# Nanobody variants against a Clostridiaceae MpsC domain protein

The surface covered by this nanobody combined helix, loop and strand, with acidic side chains, nonpolar patches and exposed backbone. It belonged to the Na+-translocating membrane potential-generating system MpsC domain-containing protein from Clostridiaceae.

Target sequence: MLSKERSKILKIVDEVYKYFIEHTHTCHITSTIDFNEAETNIKFKVRLKDKKEMQDVIEHLDKLFSVQRYREVEELYWNLTGDCYTSDETNLVGMMVDDFKIEAEDEVLRLYLVRRR

Starting nanobody: QVQLQESGGGLVQAGGSLRLSCTTSGFTKGLGILSWFRQAPGEEREFVGAIDWLDGTTDYADSVEGRFTISRDNAKNTFYLQMNSLKTEDTAVYYCARSRYYTPGYRSPEAYYVWGQGTQVTVSS

Here is the predicted structure of the unmutated complex.
Amino acid sequence: MLSKERSKILKIVDEVYKYFIEHTHTCHITSTIDFNEAETNIKFKVRLKDKKEMQDVIEHLDKLFSVQRYREVEELYWNLTGDCYTSDETNLVGMMVDDFKIEAEDEVLRLYLVRRR
Amino acid sequence: QVQLQESGGGLVQAGGSLRLSCTTSGFTKGLGILSWFRQAPGEEREFVGAIDWLDGTTDYADSVEGRFTISRDNAKNTFYLQMNSLKTEDTAVYYCARSRYYTPGYRSPEAYYVWGQGTQVTVSS
Repeated sequence: MLSKERSKILKIVDEVYKYFIEHTHTCHITSTIDFNEAETNIKFKVRLKDKKEMQDVIEHLDKLFSVQRYREVEELYWNLTGDCYTSDETNLVGMMVDDFKIEAEDEVLRLYLVRRR
Repeated sequence: QVQLQESGGGLVQAGGSLRLSCTTSGFTKGLGILSWFRQAPGEEREFVGAIDWLDGTTDYADSVEGRFTISRDNAKNTFYLQMNSLKTEDTAVYYCARSRYYTPGYRSPEAYYVWGQGTQVTVSS
């Protein structure tokens, strides 16, 4: 049985994969999760079609993740539903992370997410 | 929208020290690469140093390495440029800048989409 925290991590990963599948032409997505005592680091690597798609994705990810983390609302939803937020609202995933970083080089985009306990 | 504001400029004698601050308005989340550039009259903006906001890694131009240090205070949404052993050649308007994403080209001004208004640093002999 997954812990509450690890279930929330999997929800974040799921929402980000859904984002890339739905909003890009990518045929290649990888991710890595590093679980640590104080924080979890989630990294995504995505190969994008061209420069225009890269810029569009960068702007969209910046908007998605440039939101305040809402620990209290997250806990309320989990206690009521077993879910951190509504499962169909990708634009809410940013409220579950503490920080992010976007890297872009050539056709490769990397997204780094930090979630702190 | 993230905005940047520099402070701490002024007049200082050669060999002296000065600390510049760059305060971000809004959230510190996703600040990417934050950098200092400087521009002397009639010259192009010159890279001074950068910090990766997420992991704290720093990089400096050869002309300032060993004398300048970048640091951050996440609680105040501020990063700093500590300038020691100042030379008259360091006289310039200093700008802080934020990239939208990391790129190996972060030493070029073209990597940056948000700039502060600049603060004057004058080093007298």

All structures and outcomes here were predicted by computation, and none was measured. Numbering is sequential along each chain.

Initially, the binder's CDR1 loop met the backbone around target F65 and V97, CDR2 covered target K101, and CDR3 lay along target I102 to E105. Each step was compared with the incumbent, the best design so far.

## Step 1: Y to W at position 102

Changing Y to W at position 102 had a positive predicted effect, and the variant became the incumbent. Both CDR3 residues made backbone hydrogen bonds with target I102 and A104 and rested against target E103, while binder F27 lost contact with target Q68. These contacts did not explain the gain.

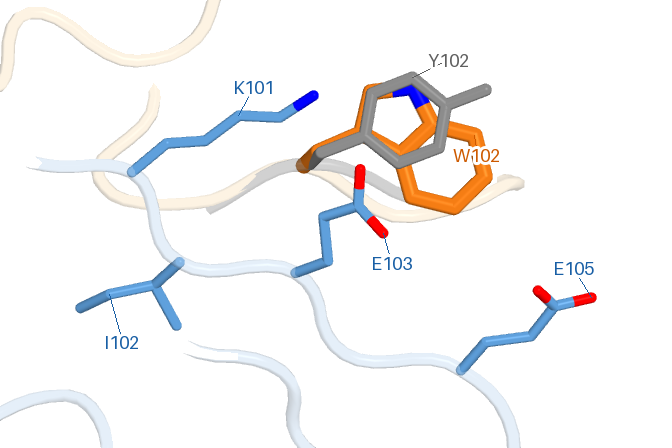
Y (gray) to W (orange) at position 102, with target K101, I102, E103 and E105 in blue. In every panel, a dashed line is a polar contact in that particular model; the text goes by what most predictions agree on, which may be fewer bonds.

## Step 2: Y to K at position 101

For Y to K at position 101, the predicted effect was negative. This CDR3 tyrosine had covered target I58, I102 and A104, a nonpolar patch probably ill suited to a charge. The variant could not be placed reliably.

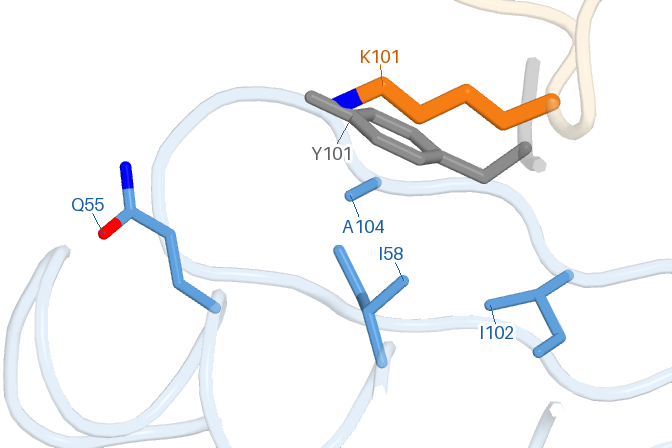
Y to K at position 101, with target Q55, I58, I102 and A104.

## Step 3: D to E at 52, R to Y at 100, Y to T at 101

Together, these changes had a negative predicted effect. Binder D52 and R100 had formed salt bridges with target K101 and D62, respectively, and threonine offered less nonpolar surface than binder Y101. The new geometry was uncertain, and no single change could be blamed.

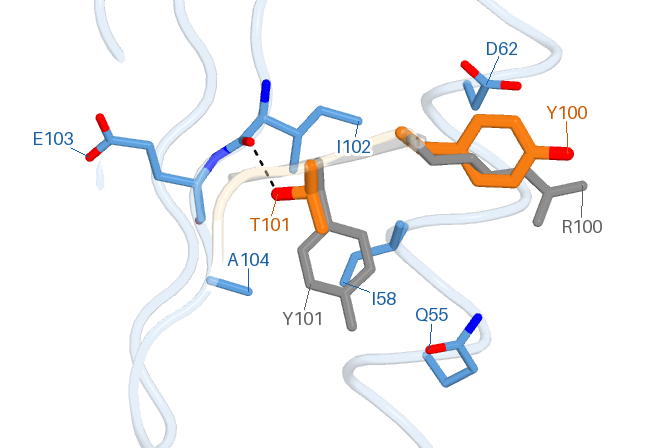
Y to T at 101 and R to Y at 100, with target I58, D62, I102 and A104.

## Step 4: G to V at 30, R to T at 100, P to K at 104

The predicted effect of this combination was strongly negative. The backbone of binder G30 had hydrogen-bonded to target D99, binder R100 had paired with target D62, and binder P104 had touched target E105. No dependable structure showed which change mattered.

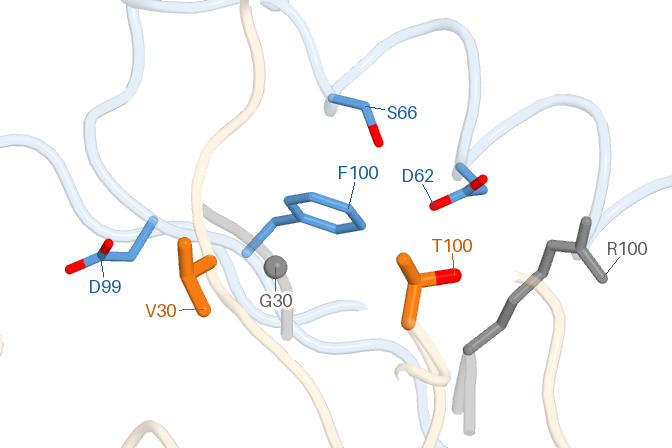
R to T at 100 and G to V at 30, with target D62, S66, D99 and F100.

## Step 5: D to P at position 52

D to P at position 52 produced a large negative predicted effect. Proline could not keep the salt bridge to target K101 and may have distorted CDR2, although its placement remained unclear.

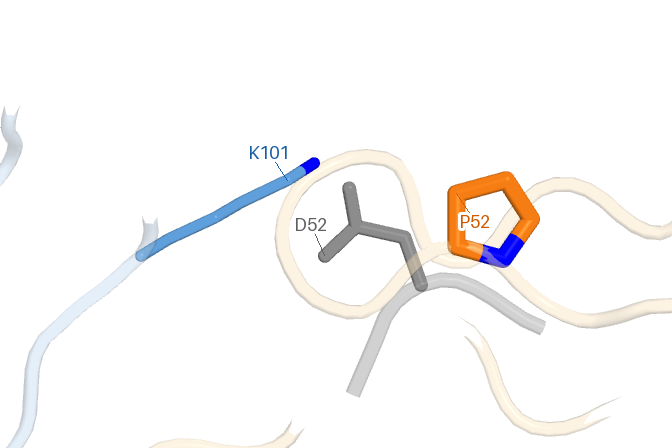
D to P at position 52, with target K101.

## Step 6: K to W at position 29

With K to W at position 29, the predicted effect was sharply negative. This CDR1 lysine had hydrogen-bonded to the backbone of target F65, V67, G94 and V97. The variant's arrangement was unresolved, but a bulky indole seemed a poor substitute for an ammonium group among carbonyl oxygens.

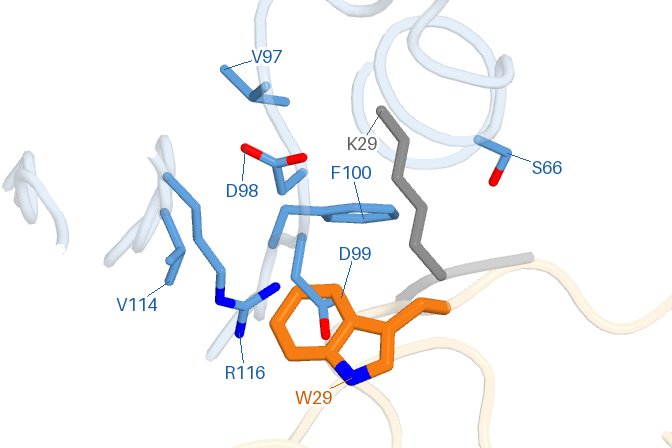
K to W at position 29, overlaid on the earlier pose, with target S66, V97, D98, D99 and F100.

## Step 7: Y to D at position 101

The predicted effect of Y to D at position 101 was negative, and no trustworthy pose emerged. Both charges had now fared worse than tyrosine, suggesting that target I58, I102 and A104 preferred a nonpolar partner.

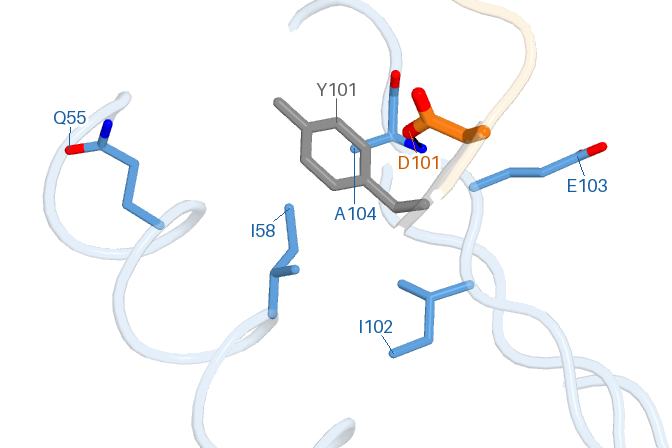
Y to D at position 101, with target Q55, I58, I102 and A104.

## Step 8: T to I at position 103

T to I at position 103 was about neutral in predicted effect, so the incumbent stayed. Either CDR3 side chain only grazed target A104. A contact gained between binder L54 and target V114 brought no evident benefit.

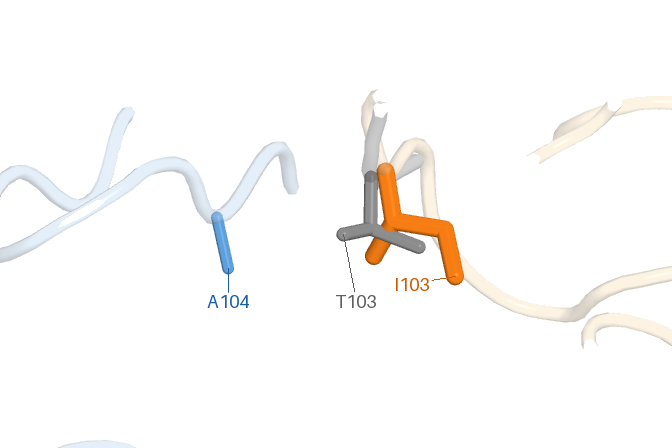
T to I at position 103, with target A104.

## Step 9: K to N at position 29

A strongly negative predicted effect followed K to N at position 29. Asparagine can donate hydrogen bonds, but probably lacked the reach and charge to engage the target backbone as lysine had. Its own contacts could not be established.

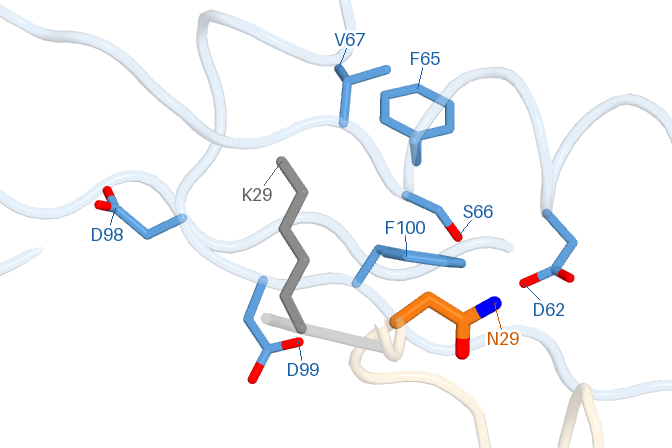
K to N at position 29, overlaid on the earlier pose, with target F65, S66, V67 and D98.

## Step 10: D to N at 52, R to A at 100, Y to L at 101

These changes had a large negative predicted effect. They removed the charged partners of target K101 and D62, along with the ring beside target I58. The complex was too uncertain to interpret, and their contributions could not be separated.

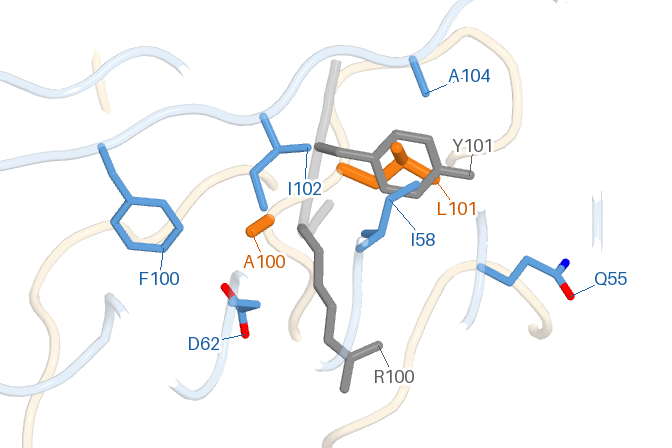
Y to L at 101 and R to A at 100, with target I58, D62, I102 and A104.

## Step 11: R to S at position 100

For R to S at position 100, the predicted effect was strongly positive, and S100 joined W102 in the incumbent. Serine gave up the salt bridge and scarcely reached target D62. Elsewhere, binder T28 gained a hydrogen bond to the backbone of target S66, and binder L54 met target V114. The nanobody may have settled differently, since the local contacts did not explain the gain.

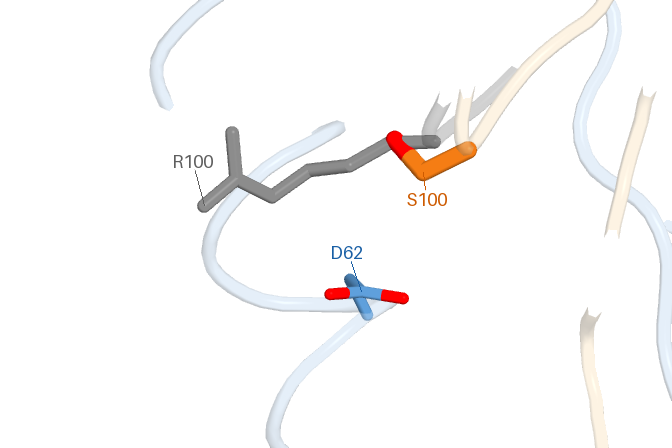
R to S at position 100, with target D62.

## Step 12: G to A at position 30

G to A at position 30 had a strongly negative predicted effect. Glycine's backbone had hydrogen-bonded to target D99. Even a methyl group may have crowded that approach or disfavored the CDR1 conformation, though no reliable pose was available to check.

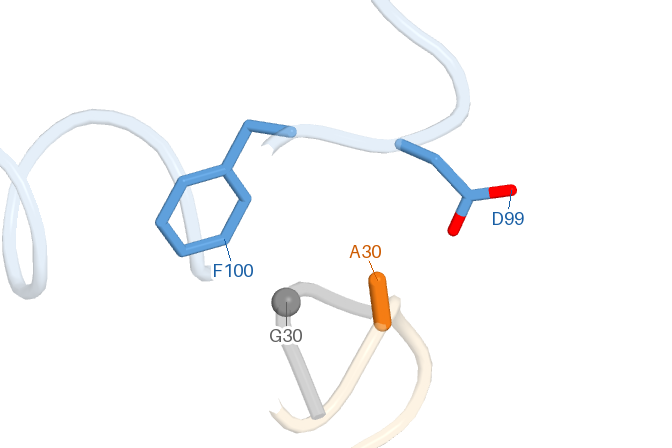
G to A at position 30, with target D99 and F100.

## Step 13: W to Y at position 102

Changing W to Y at position 102 gave a large negative predicted effect. The backbone bonds to target I102 and A104 survived, but the contact tryptophan now made with target E105 disappeared, as did the bond from binder T28 to target S66. The larger ring probably covered this strand better.

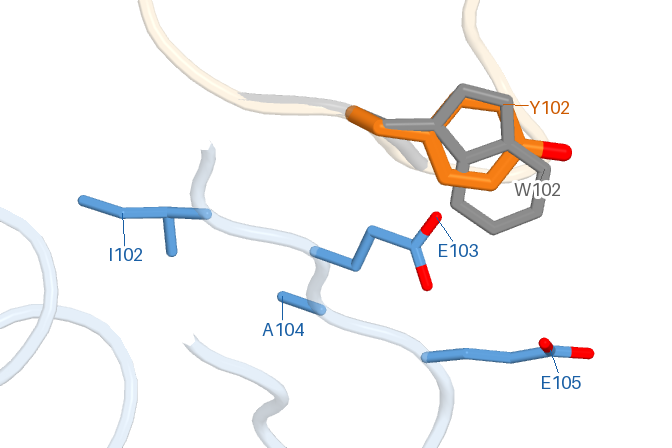
W to Y at position 102, with target I102, E103, A104 and E105.

## Step 14: T to S at position 103

The predicted effect of T to S at position 103 was negligible, and threonine was kept. Both residues merely brushed target A104. Binder K29 gained packing against target V67, while binder T28 lost its bond to target S66.

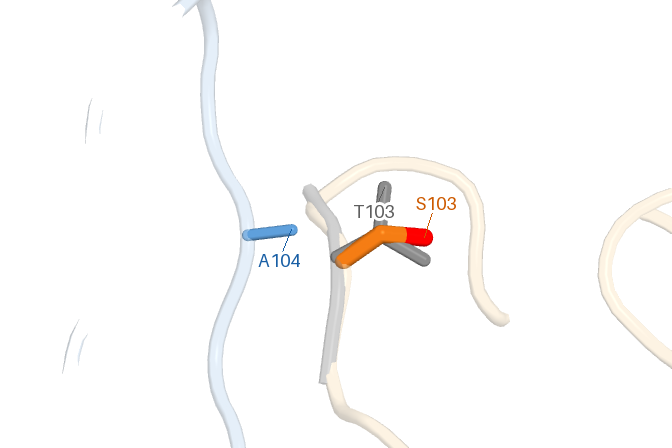
T to S at position 103, with target A104.

## Step 15: T to S at position 28

T to S at position 28 had a roughly neutral predicted effect and was not retained. The hydrogen bond to target S66 gave way to a marginal contact, and binder W102 lost touch with target E105. Neither interaction seemed essential, so their loss alone was unlikely to explain step 13.

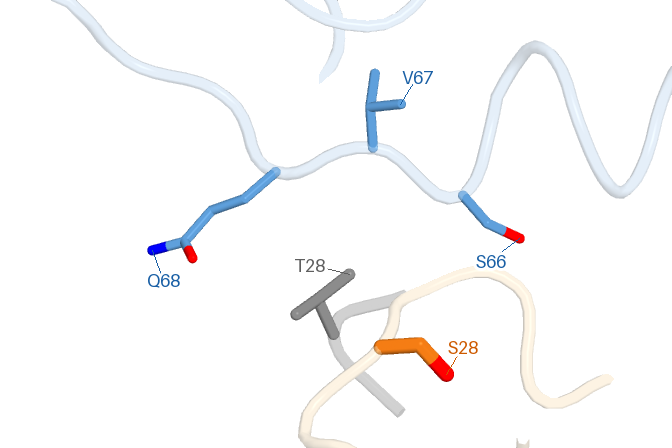
T to S at position 28, with target S66, V67 and Q68.

## Step 16: L to F at 54, S to R at 100, T to S at 103

The combined predicted effect was positive, and all three changes entered the incumbent. In CDR2, phenylalanine kept leucine's contacts with target D99, K101 and V114 and added target F100 and Y112. Arginine restored the salt bridge to target D62 and lay against target I58, while serine stayed peripheral to target A104.

Binder D52 also escaped the nearby like charge of target E103, and binder W102 lost contact with target E105. Broader aromatic packing was a plausible contributor, but no change could be credited alone.

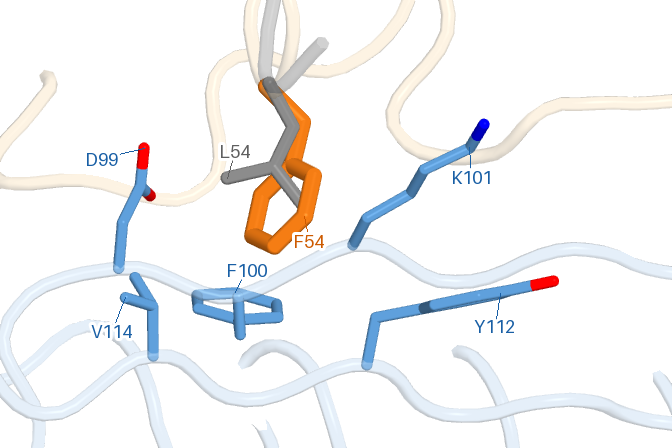
L to F at position 54, with target D99, F100, K101, Y112 and V114.

## The resulting design

The best design overall came from step 16: QVQLQESGGGLVQAGGSLRLSCTTSGFTKGLGILSWFRQAPGEEREFVGAIDWFDGTTDYADSVEGRFTISRDNAKNTFYLQMNSLKTEDTAVYYCARSRYWSPGYRSPEAYYVWGQGTQVTVSS

Differing from the start by F54, W102 and S103, it ranked far higher and had a confidently predicted interface.

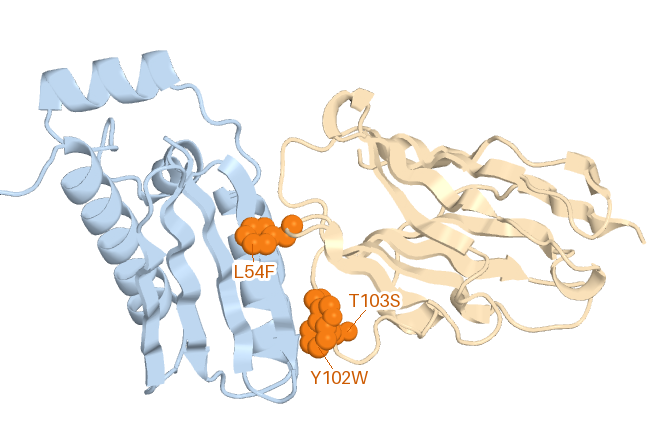
The whole complex, with the target pale blue, the binder pale orange and side chains differing from the start as orange spheres.

## What this target wanted from a binder

In CDR1, the predictions favored a long, positively charged K29 reaching the target backbone and a minimal G30 beside target D99. In CDR2, they favored acidic D52 opposite target K101 and a nonpolar residue at 54, phenylalanine in the best design.

In CDR3, they favored aromatics: Y101 covered the target's I58 patch and, in the final complex, hydrogen-bonded to target Q55, while W102 paired with the target strand. Binder position 100 did not require a salt bridge, since serine outranked arginine as a lone change, although the best design carried arginine. Binder positions 28 and 103 tolerated the substitutions tried.

The predictions argued against tryptophan or asparagine at binder position 29, added bulk at 30, proline at 52, a charge at 101 and tyrosine in place of tryptophan at 102.